# A nanobody against a LysR family regulator

A glutamate with an arginine close beside it marks this binding site on a LysR family transcriptional regulator from Chloroflexota. The structures are computed, and every effect on binding comes from a calculated assessment of the interface rather than an experiment.

Target sequence: MNLSQLEVLDAIVRTGSLTEASYDVGLTQSAVSYSLSRLETELGVKLLERGRQGVSLTRIGEEVLQHARIVLKQMEIIRQRTAQERGLAVGKLRFGCVPSPPRTTAGLAARP

Starting nanobody: EVQLLESGGGLVQPGGSLRLSCAASGRTASVIIMGWFRQAPGKGREFVATINWGGTRTYYGDSVKGRFTISRDNSKNTAYLQMNSLRAEDTAVYYCAATSVIDGDYTDAEVYDYWGQGTQVTVSS

Residues are numbered sequentially along each chain, without an antibody numbering scheme. The binder's recognition loops are CDR1, CDR2 and CDR3. Each mutant is made from, and compared with, the best design so far.

## The charged helices

Problem: W53Q, S100K and E110Y come together. In CDR2, Trp53 lies against target Arg14 and Arg69. In CDR3, Ser100 grazes target residues 55–57, and Glu110 grazes target Arg52 and Gln53. What happens?

Solution: The trio is predicted to strengthen binding and is carried forward. Binder Gln53 keeps a backbone hydrogen bond to target Arg14 and adds a hydrogen bond to Arg69. Lys100 forms a salt bridge with target Glu62, while Tyr110 rests on target Arg52 and Gln53, hydrogen-bonding to the latter through its backbone. Any of these could contribute.

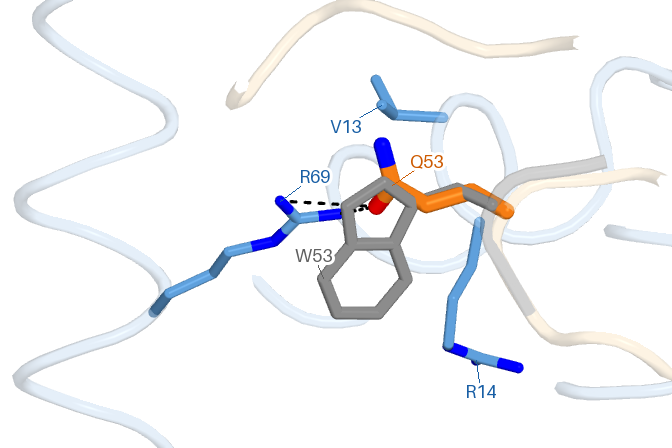
W53Q, with the old side chain gray, the new one orange, and target Val13, Arg14 and Arg69 blue. Each close-up shows one of several predicted models, with close polar atoms joined by dashes; the text follows the consensus of the predictions, so the two can differ.

Problem: CDR1's Arg27 touches the target's like-charged Arg59 and forms a salt bridge with its Glu62. Does R27E help?

Solution: The replacement is predicted to weaken binding. Glu27 loses both contacts and sits near target Glu62, probably turning attraction into repulsion.

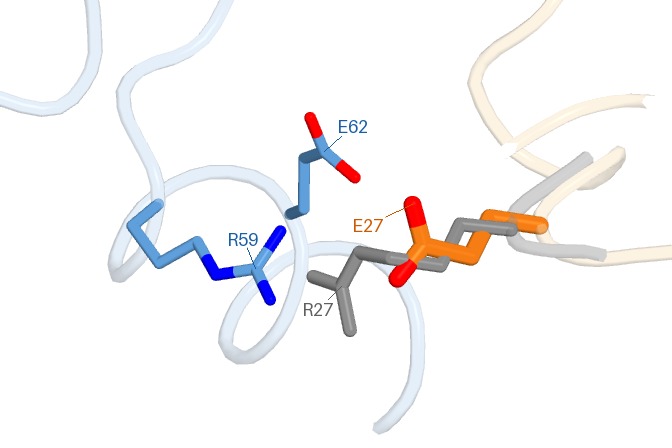
R27E beside target Arg59 and Glu62.

Problem: CDR2's Gly54 shares a backbone hydrogen bond with target Arg14. What does G54W do?

Solution: Predicted binding weakens sharply, although Trp54 keeps that bond and leans on target Arg14 and Asp24. The loop may need glycine's small size or backbone freedom.

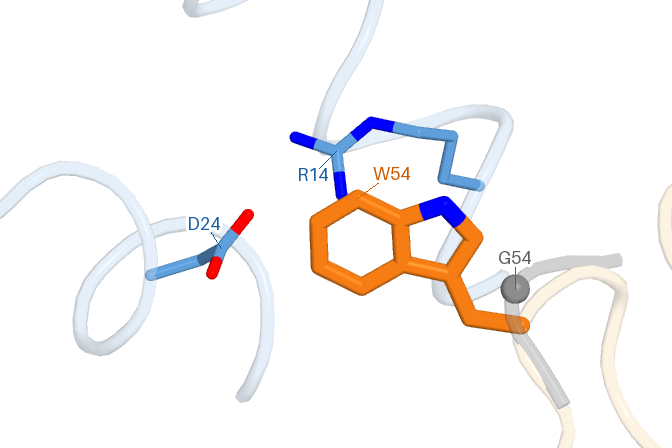
G54W beside target Arg14 and Asp24.

## The target's loops and neighbouring strands

Problem: Binder Asn52 hydrogen-bonds to target Thr15's backbone, Ile102 contacts target Ile12 and Val55, and Asp113 hydrogen-bonds to target Gln53. How do N52L, I102L and D113H fare together?

Solution: They are predicted to weaken binding. Leu102 adds contacts with target Gly16 and Leu48, and His113 keeps its hydrogen bond, but Leu52 cannot bond as asparagine did. Binder Arg27 also loses its salt bridge, and binder Gln53 its hold on target Arg14. These losses may outweigh the added packing, though no replacement can be singled out.

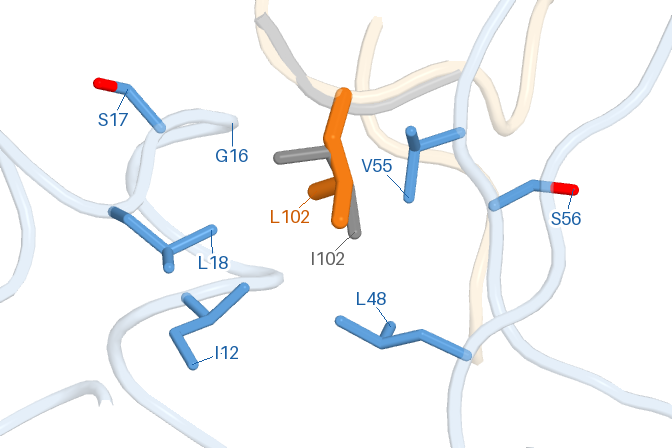
I102L among target Ile12, Gly16, Leu48 and Val55.

Problem: D113K reverses the charge of the CDR3 aspartate that hydrogen-bonds to target Gln53. What follows?

Solution: This is predicted to strengthen binding, and Lys113 is kept. It only brushes target Gln53, so direct contacts do not explain the gain.

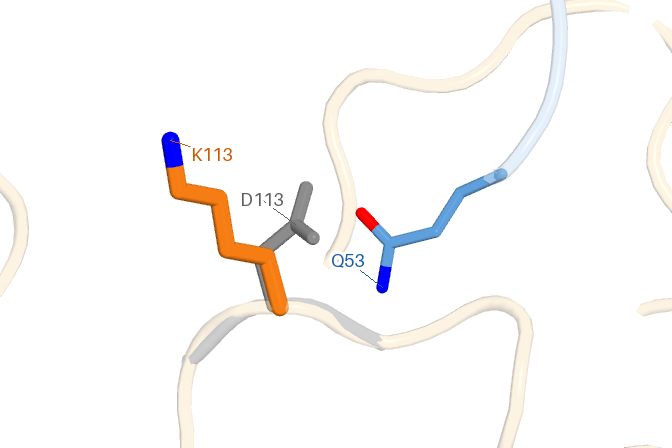
D113K near target Gln53.

Problem: CDR3's Val101 rests against target Gln53 and Gly54. Does the extra carbon of V101I matter?

Solution: Predicted binding is about unchanged, so valine stays. Isoleucine touches the same residues, apparently adding nothing useful.

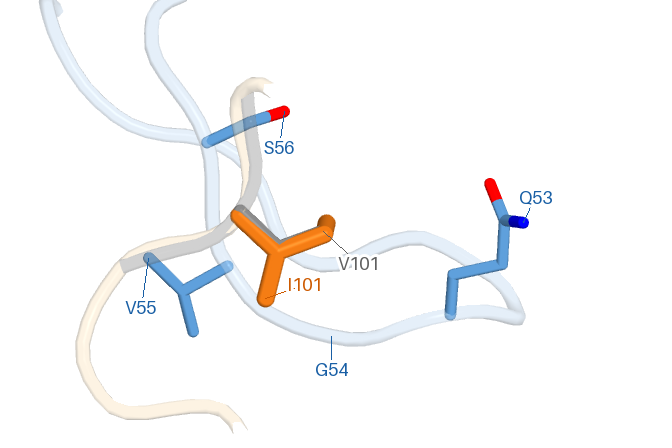
V101I beside target Gln53 and Gly54.

Problem: CDR3's Asp103 touches target Ser17 and hydrogen-bonds to the backbones of target Gly16 and Leu18. What does D103Y do?

Solution: It is predicted to weaken binding greatly. Tyr103 touches more of the target, including Ile12 and Val55, but trades both hydrogen bonds for a backbone bond to Val55, and CDR1 loses contacts. Bulk seems a poor substitute for aspartate's polar fit.

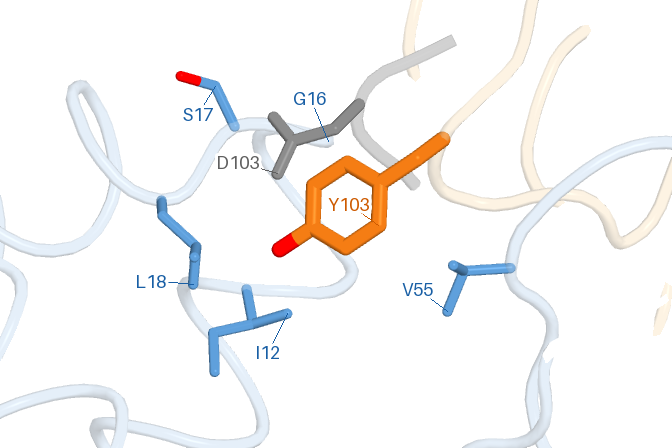
D103Y among target Ile12, Gly16, Ser17, Leu18 and Val55.

## CDR2 at target Arg14

Problem: With Lys113 now in the binder, Gly54 still bonds to target Arg14's backbone. How does G54W fare here?

Solution: Again, binding is predicted to weaken greatly. Trp54 reaches target Arg14, Thr15 and Asp24, but those contacts presumably cannot repay the cost of accommodating it.

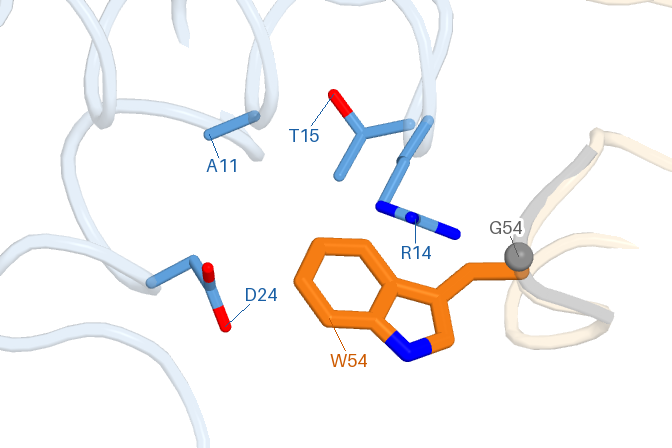
G54W among target Arg14, Thr15 and Asp24.

Problem: Binder Gln53 lies against target Arg14 and hydrogen-bonds to target Arg69. What about Q53K?

Solution: Much weaker binding is predicted. Lys53 holds on to target Arg14 but loses the bond to Arg69, whose positive charge probably repels it. Glutamine can accept a hydrogen bond from arginine, whereas charged lysine cannot.

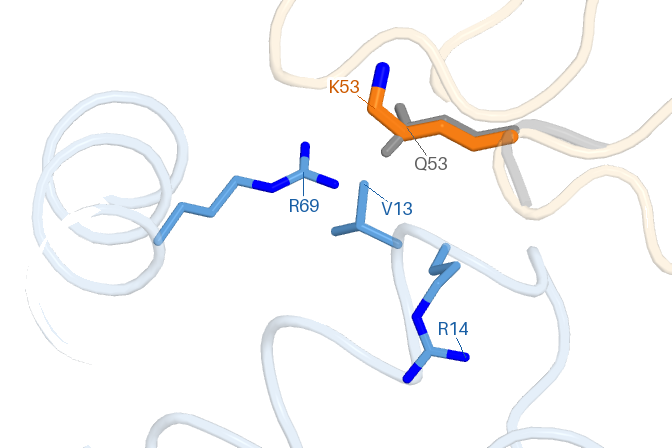
Q53K beside target Arg14 and Arg69.

## Along CDR3

Problem: V101H puts a polar ring where valine meets target Gln53 and Gly54. What results?

Solution: The mutant is predicted to bind far more weakly. His101 keeps those neighbours, but binder Ile32 loses target Gly16, and Tyr110 loses a hydrogen bond to target Arg52's backbone. Unlike isoleucine, the ring may disturb how the loops sit.

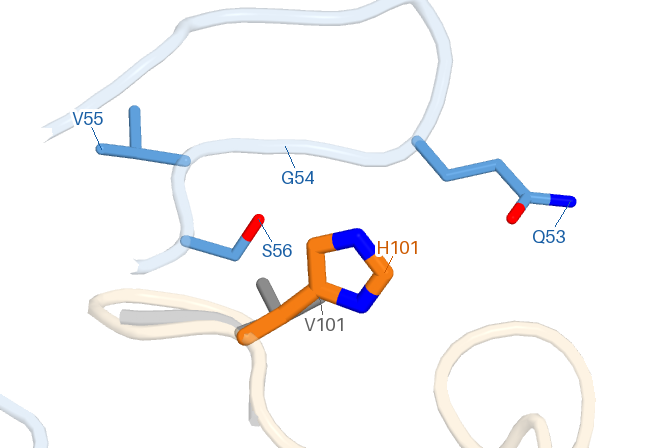
V101H beside target Gln53 and Gly54.

Problem: Binder Ile102 touches target Ile12 and pairs with the target backbone at Val55. Binder Tyr106 and Tyr110 hydrogen-bond to that backbone at Gly16 and Arg52, respectively. What do I102K, Y106V and Y110K do?

Solution: Together they are predicted to weaken binding severely, and the complex cannot be modelled reliably. Burying a charge or removing the tyrosine bonds could be responsible.

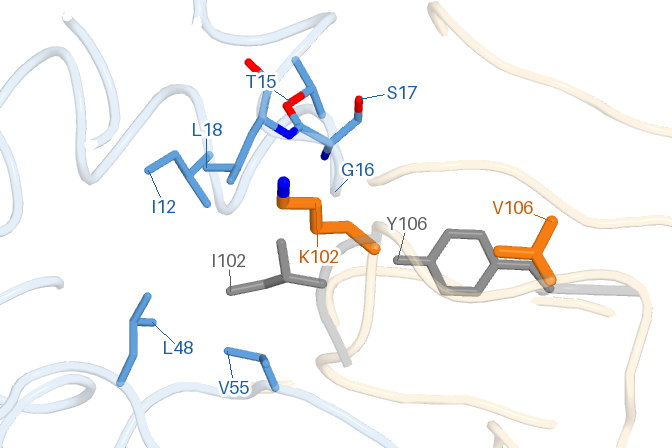
I102K and Y106V laid onto the earlier design's pose, near target Ile12, Gly16 and Val55.

Problem: Binder Tyr112 only skims target Gln53. Does Y112W help?

Solution: Predicted binding weakens. Trp112 finds no lasting target contact, while contacts shift in CDR1 and CDR3, suggesting an indirect effect.

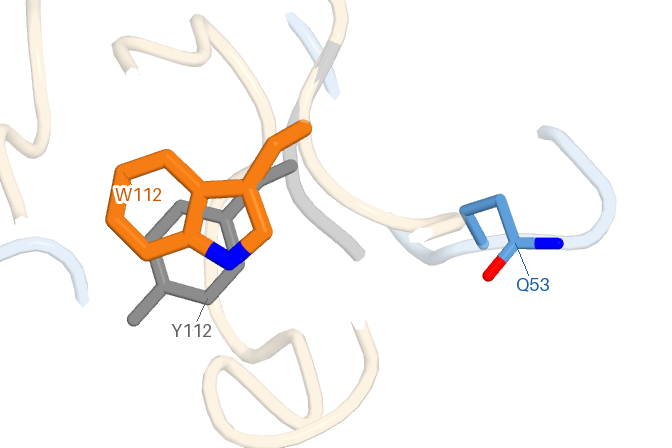
Y112W near target Gln53.

Problem: Binder Val111 also lies at the fringe of target Gln53. What does V111D change?

Solution: It is predicted to weaken binding. Asp111 remains peripheral, and although Ile102 gains contact with target Val55, Tyr110 loses its bond to target Arg52. The charge may unsettle the loop.

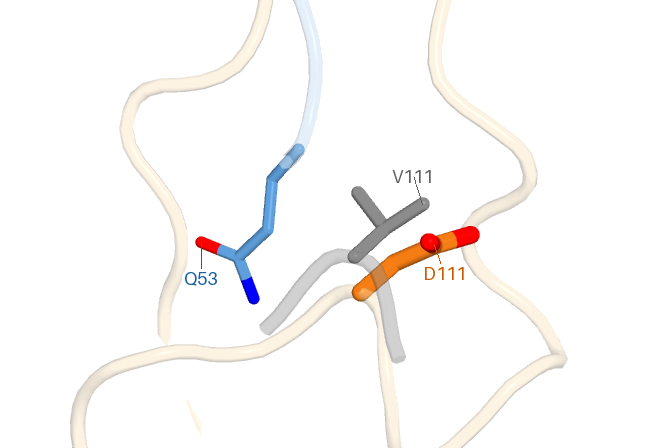
V111D near target Gln53.

Problem: D103G removes the side chain that touches target Ser17 and bonds to target Leu18's backbone. What happens?

Solution: Weaker binding is predicted. Gly103 retains only the backbone bond to target Gly16. As with tyrosine, losing aspartate's bond to target Leu18 is a likely cost.

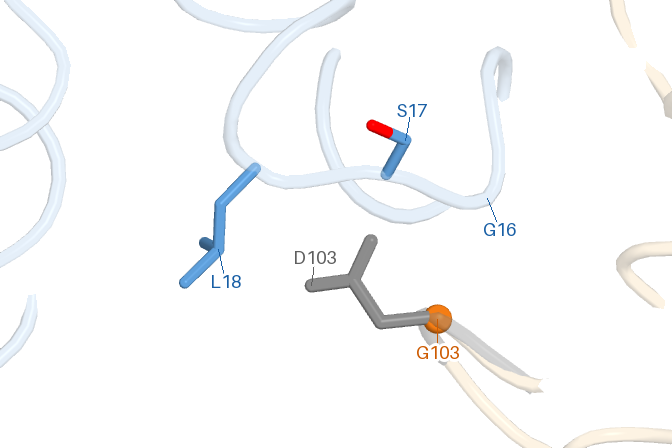
D103G beside target Gly16, Ser17 and Leu18.

## CDR1 and the rim of the interface

Problem: The backbone of binder Ala29 hydrogen-bonds to target Arg69. How does A29V fare?

Solution: Predicted binding hardly moves, and alanine stays. Val29 exchanges that bond for contacts with target Glu62, Leu65 and Gln66, apparently an even trade.

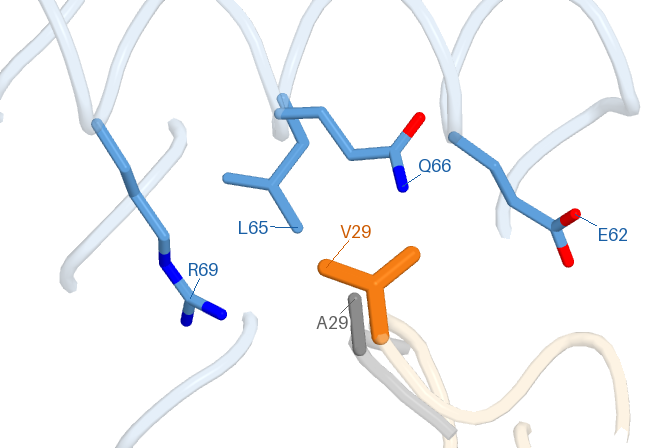
A29V among target Glu62, Leu65, Gln66 and Arg69.

Problem: Binder Ile32 touches target Val13 and Gly16, Asn52 bonds to target Thr15, and Tyr112 grazes target Gln53. What follows from I32R, N52F and Y112S?

Solution: The combination is predicted to weaken binding drastically, leaving no trustworthy model of the complex. Arginine and phenylalanine may crowd the interface, but the replacements' effects cannot be separated.

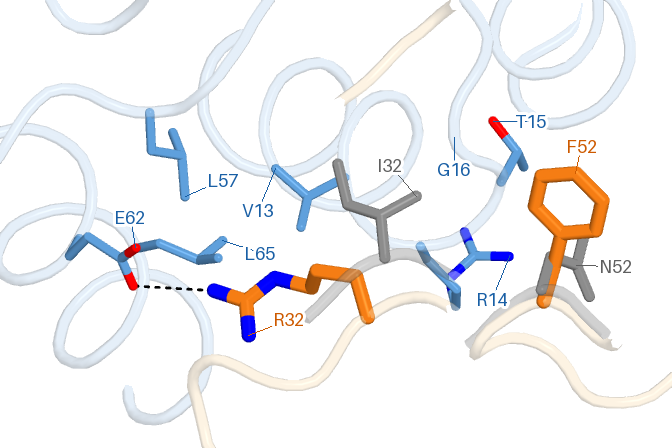
I32R and N52F near target Val13, Thr15 and Gly16.

Problem: Binder Arg27 still touches target Arg59 and pairs with target Glu62. What does R27E do in the Lys113 design?

Solution: Once more, predicted binding weakens. Glu27 faces target Glu62, probably with repulsion in place of the salt bridge.

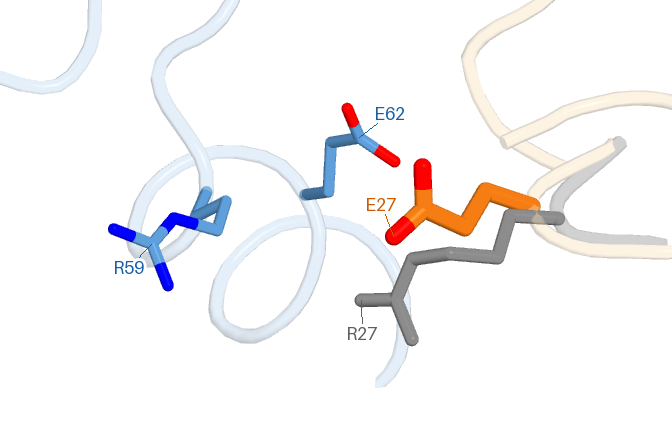
R27E beside target Arg59 and Glu62.

Problem: I32T puts a smaller, more polar residue where isoleucine meets target Val13 and Gly16. What results?

Solution: The replacement is predicted to strengthen binding and is kept. Thr32 touches the same residues, so contacts alone give no explanation. Its compact shape may suit this spot beside the target's backbone.

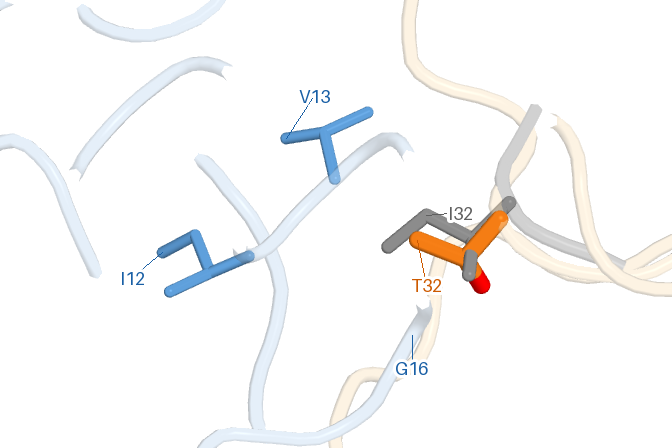
I32T beside target Ile12, Val13 and Gly16.

Problem: With Thr32 in the binder, Tyr112 still scarcely reaches target Gln53. What does Y112W do now?

Solution: Binding is again predicted to weaken. Trp112 makes no stable target contact. Asp103 gains a hydrogen bond to target Ser17, but Tyr110 loses one to target Gln53, perhaps because CDR3 shifts.

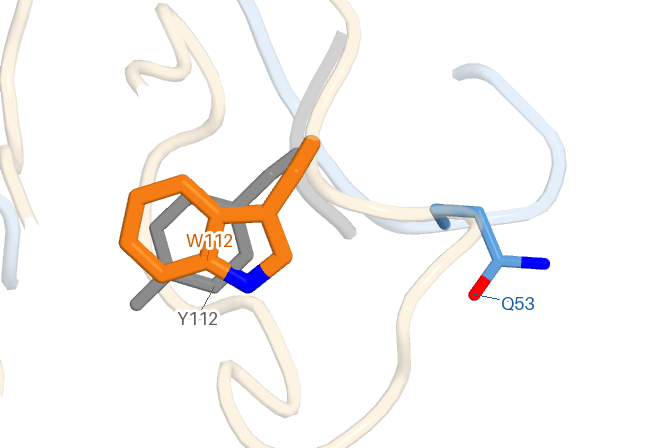
Y112W near target Gln53.

## The whole interface

The best design overall carries I32T, W53Q, S100K, E110Y and D113K. It is predicted to bind far more strongly than the starting nanobody, and its interface is modelled with confidence.

Final sequence: EVQLLESGGGLVQPGGSLRLSCAASGRTASVTIMGWFRQAPGKGREFVATINQGGTRTYYGDSVKGRFTISRDNSKNTAYLQMNSLRAEDTAVYYCAATKVIDGDYTDAYVYKYWGQGTQVTVSS

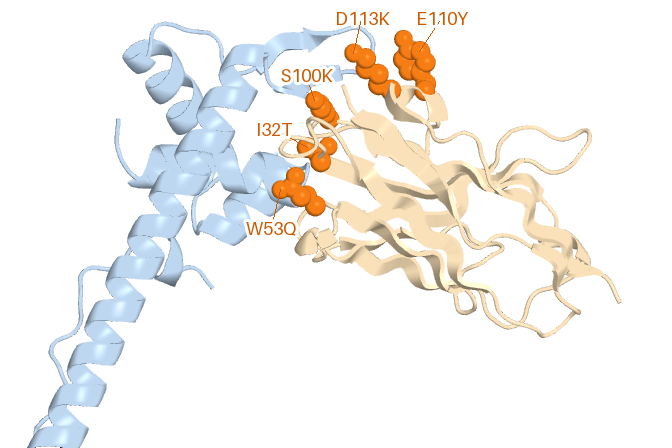
The final complex, with the target pale blue, the binder pale orange and side chains that differ from the start as orange spheres.

The predictions favor positive side chains at binder positions 27 and 100 facing target Glu62, and a neutral hydrogen-bond acceptor at 53 facing target Arg69. Binder Asn52, Asp103, Tyr106 and Tyr110 supply polar groups to the target's backbone, while branched hydrophobic residues at 101 and 102 supply packing. Positions 52, 100, 102, 106 and 110 change only in combinations, so their preferences are less certain.

The predictions also favor threonine at binder position 32, glycine at 54 and lysine at 113. They argue against negative charge at 27 or 111, lysine at 53, rings at 54, 101 or 103, and tryptophan at 112. On this target, matched charges and preserved hydrogen bonds to the backbone appear to count for more than added bulk.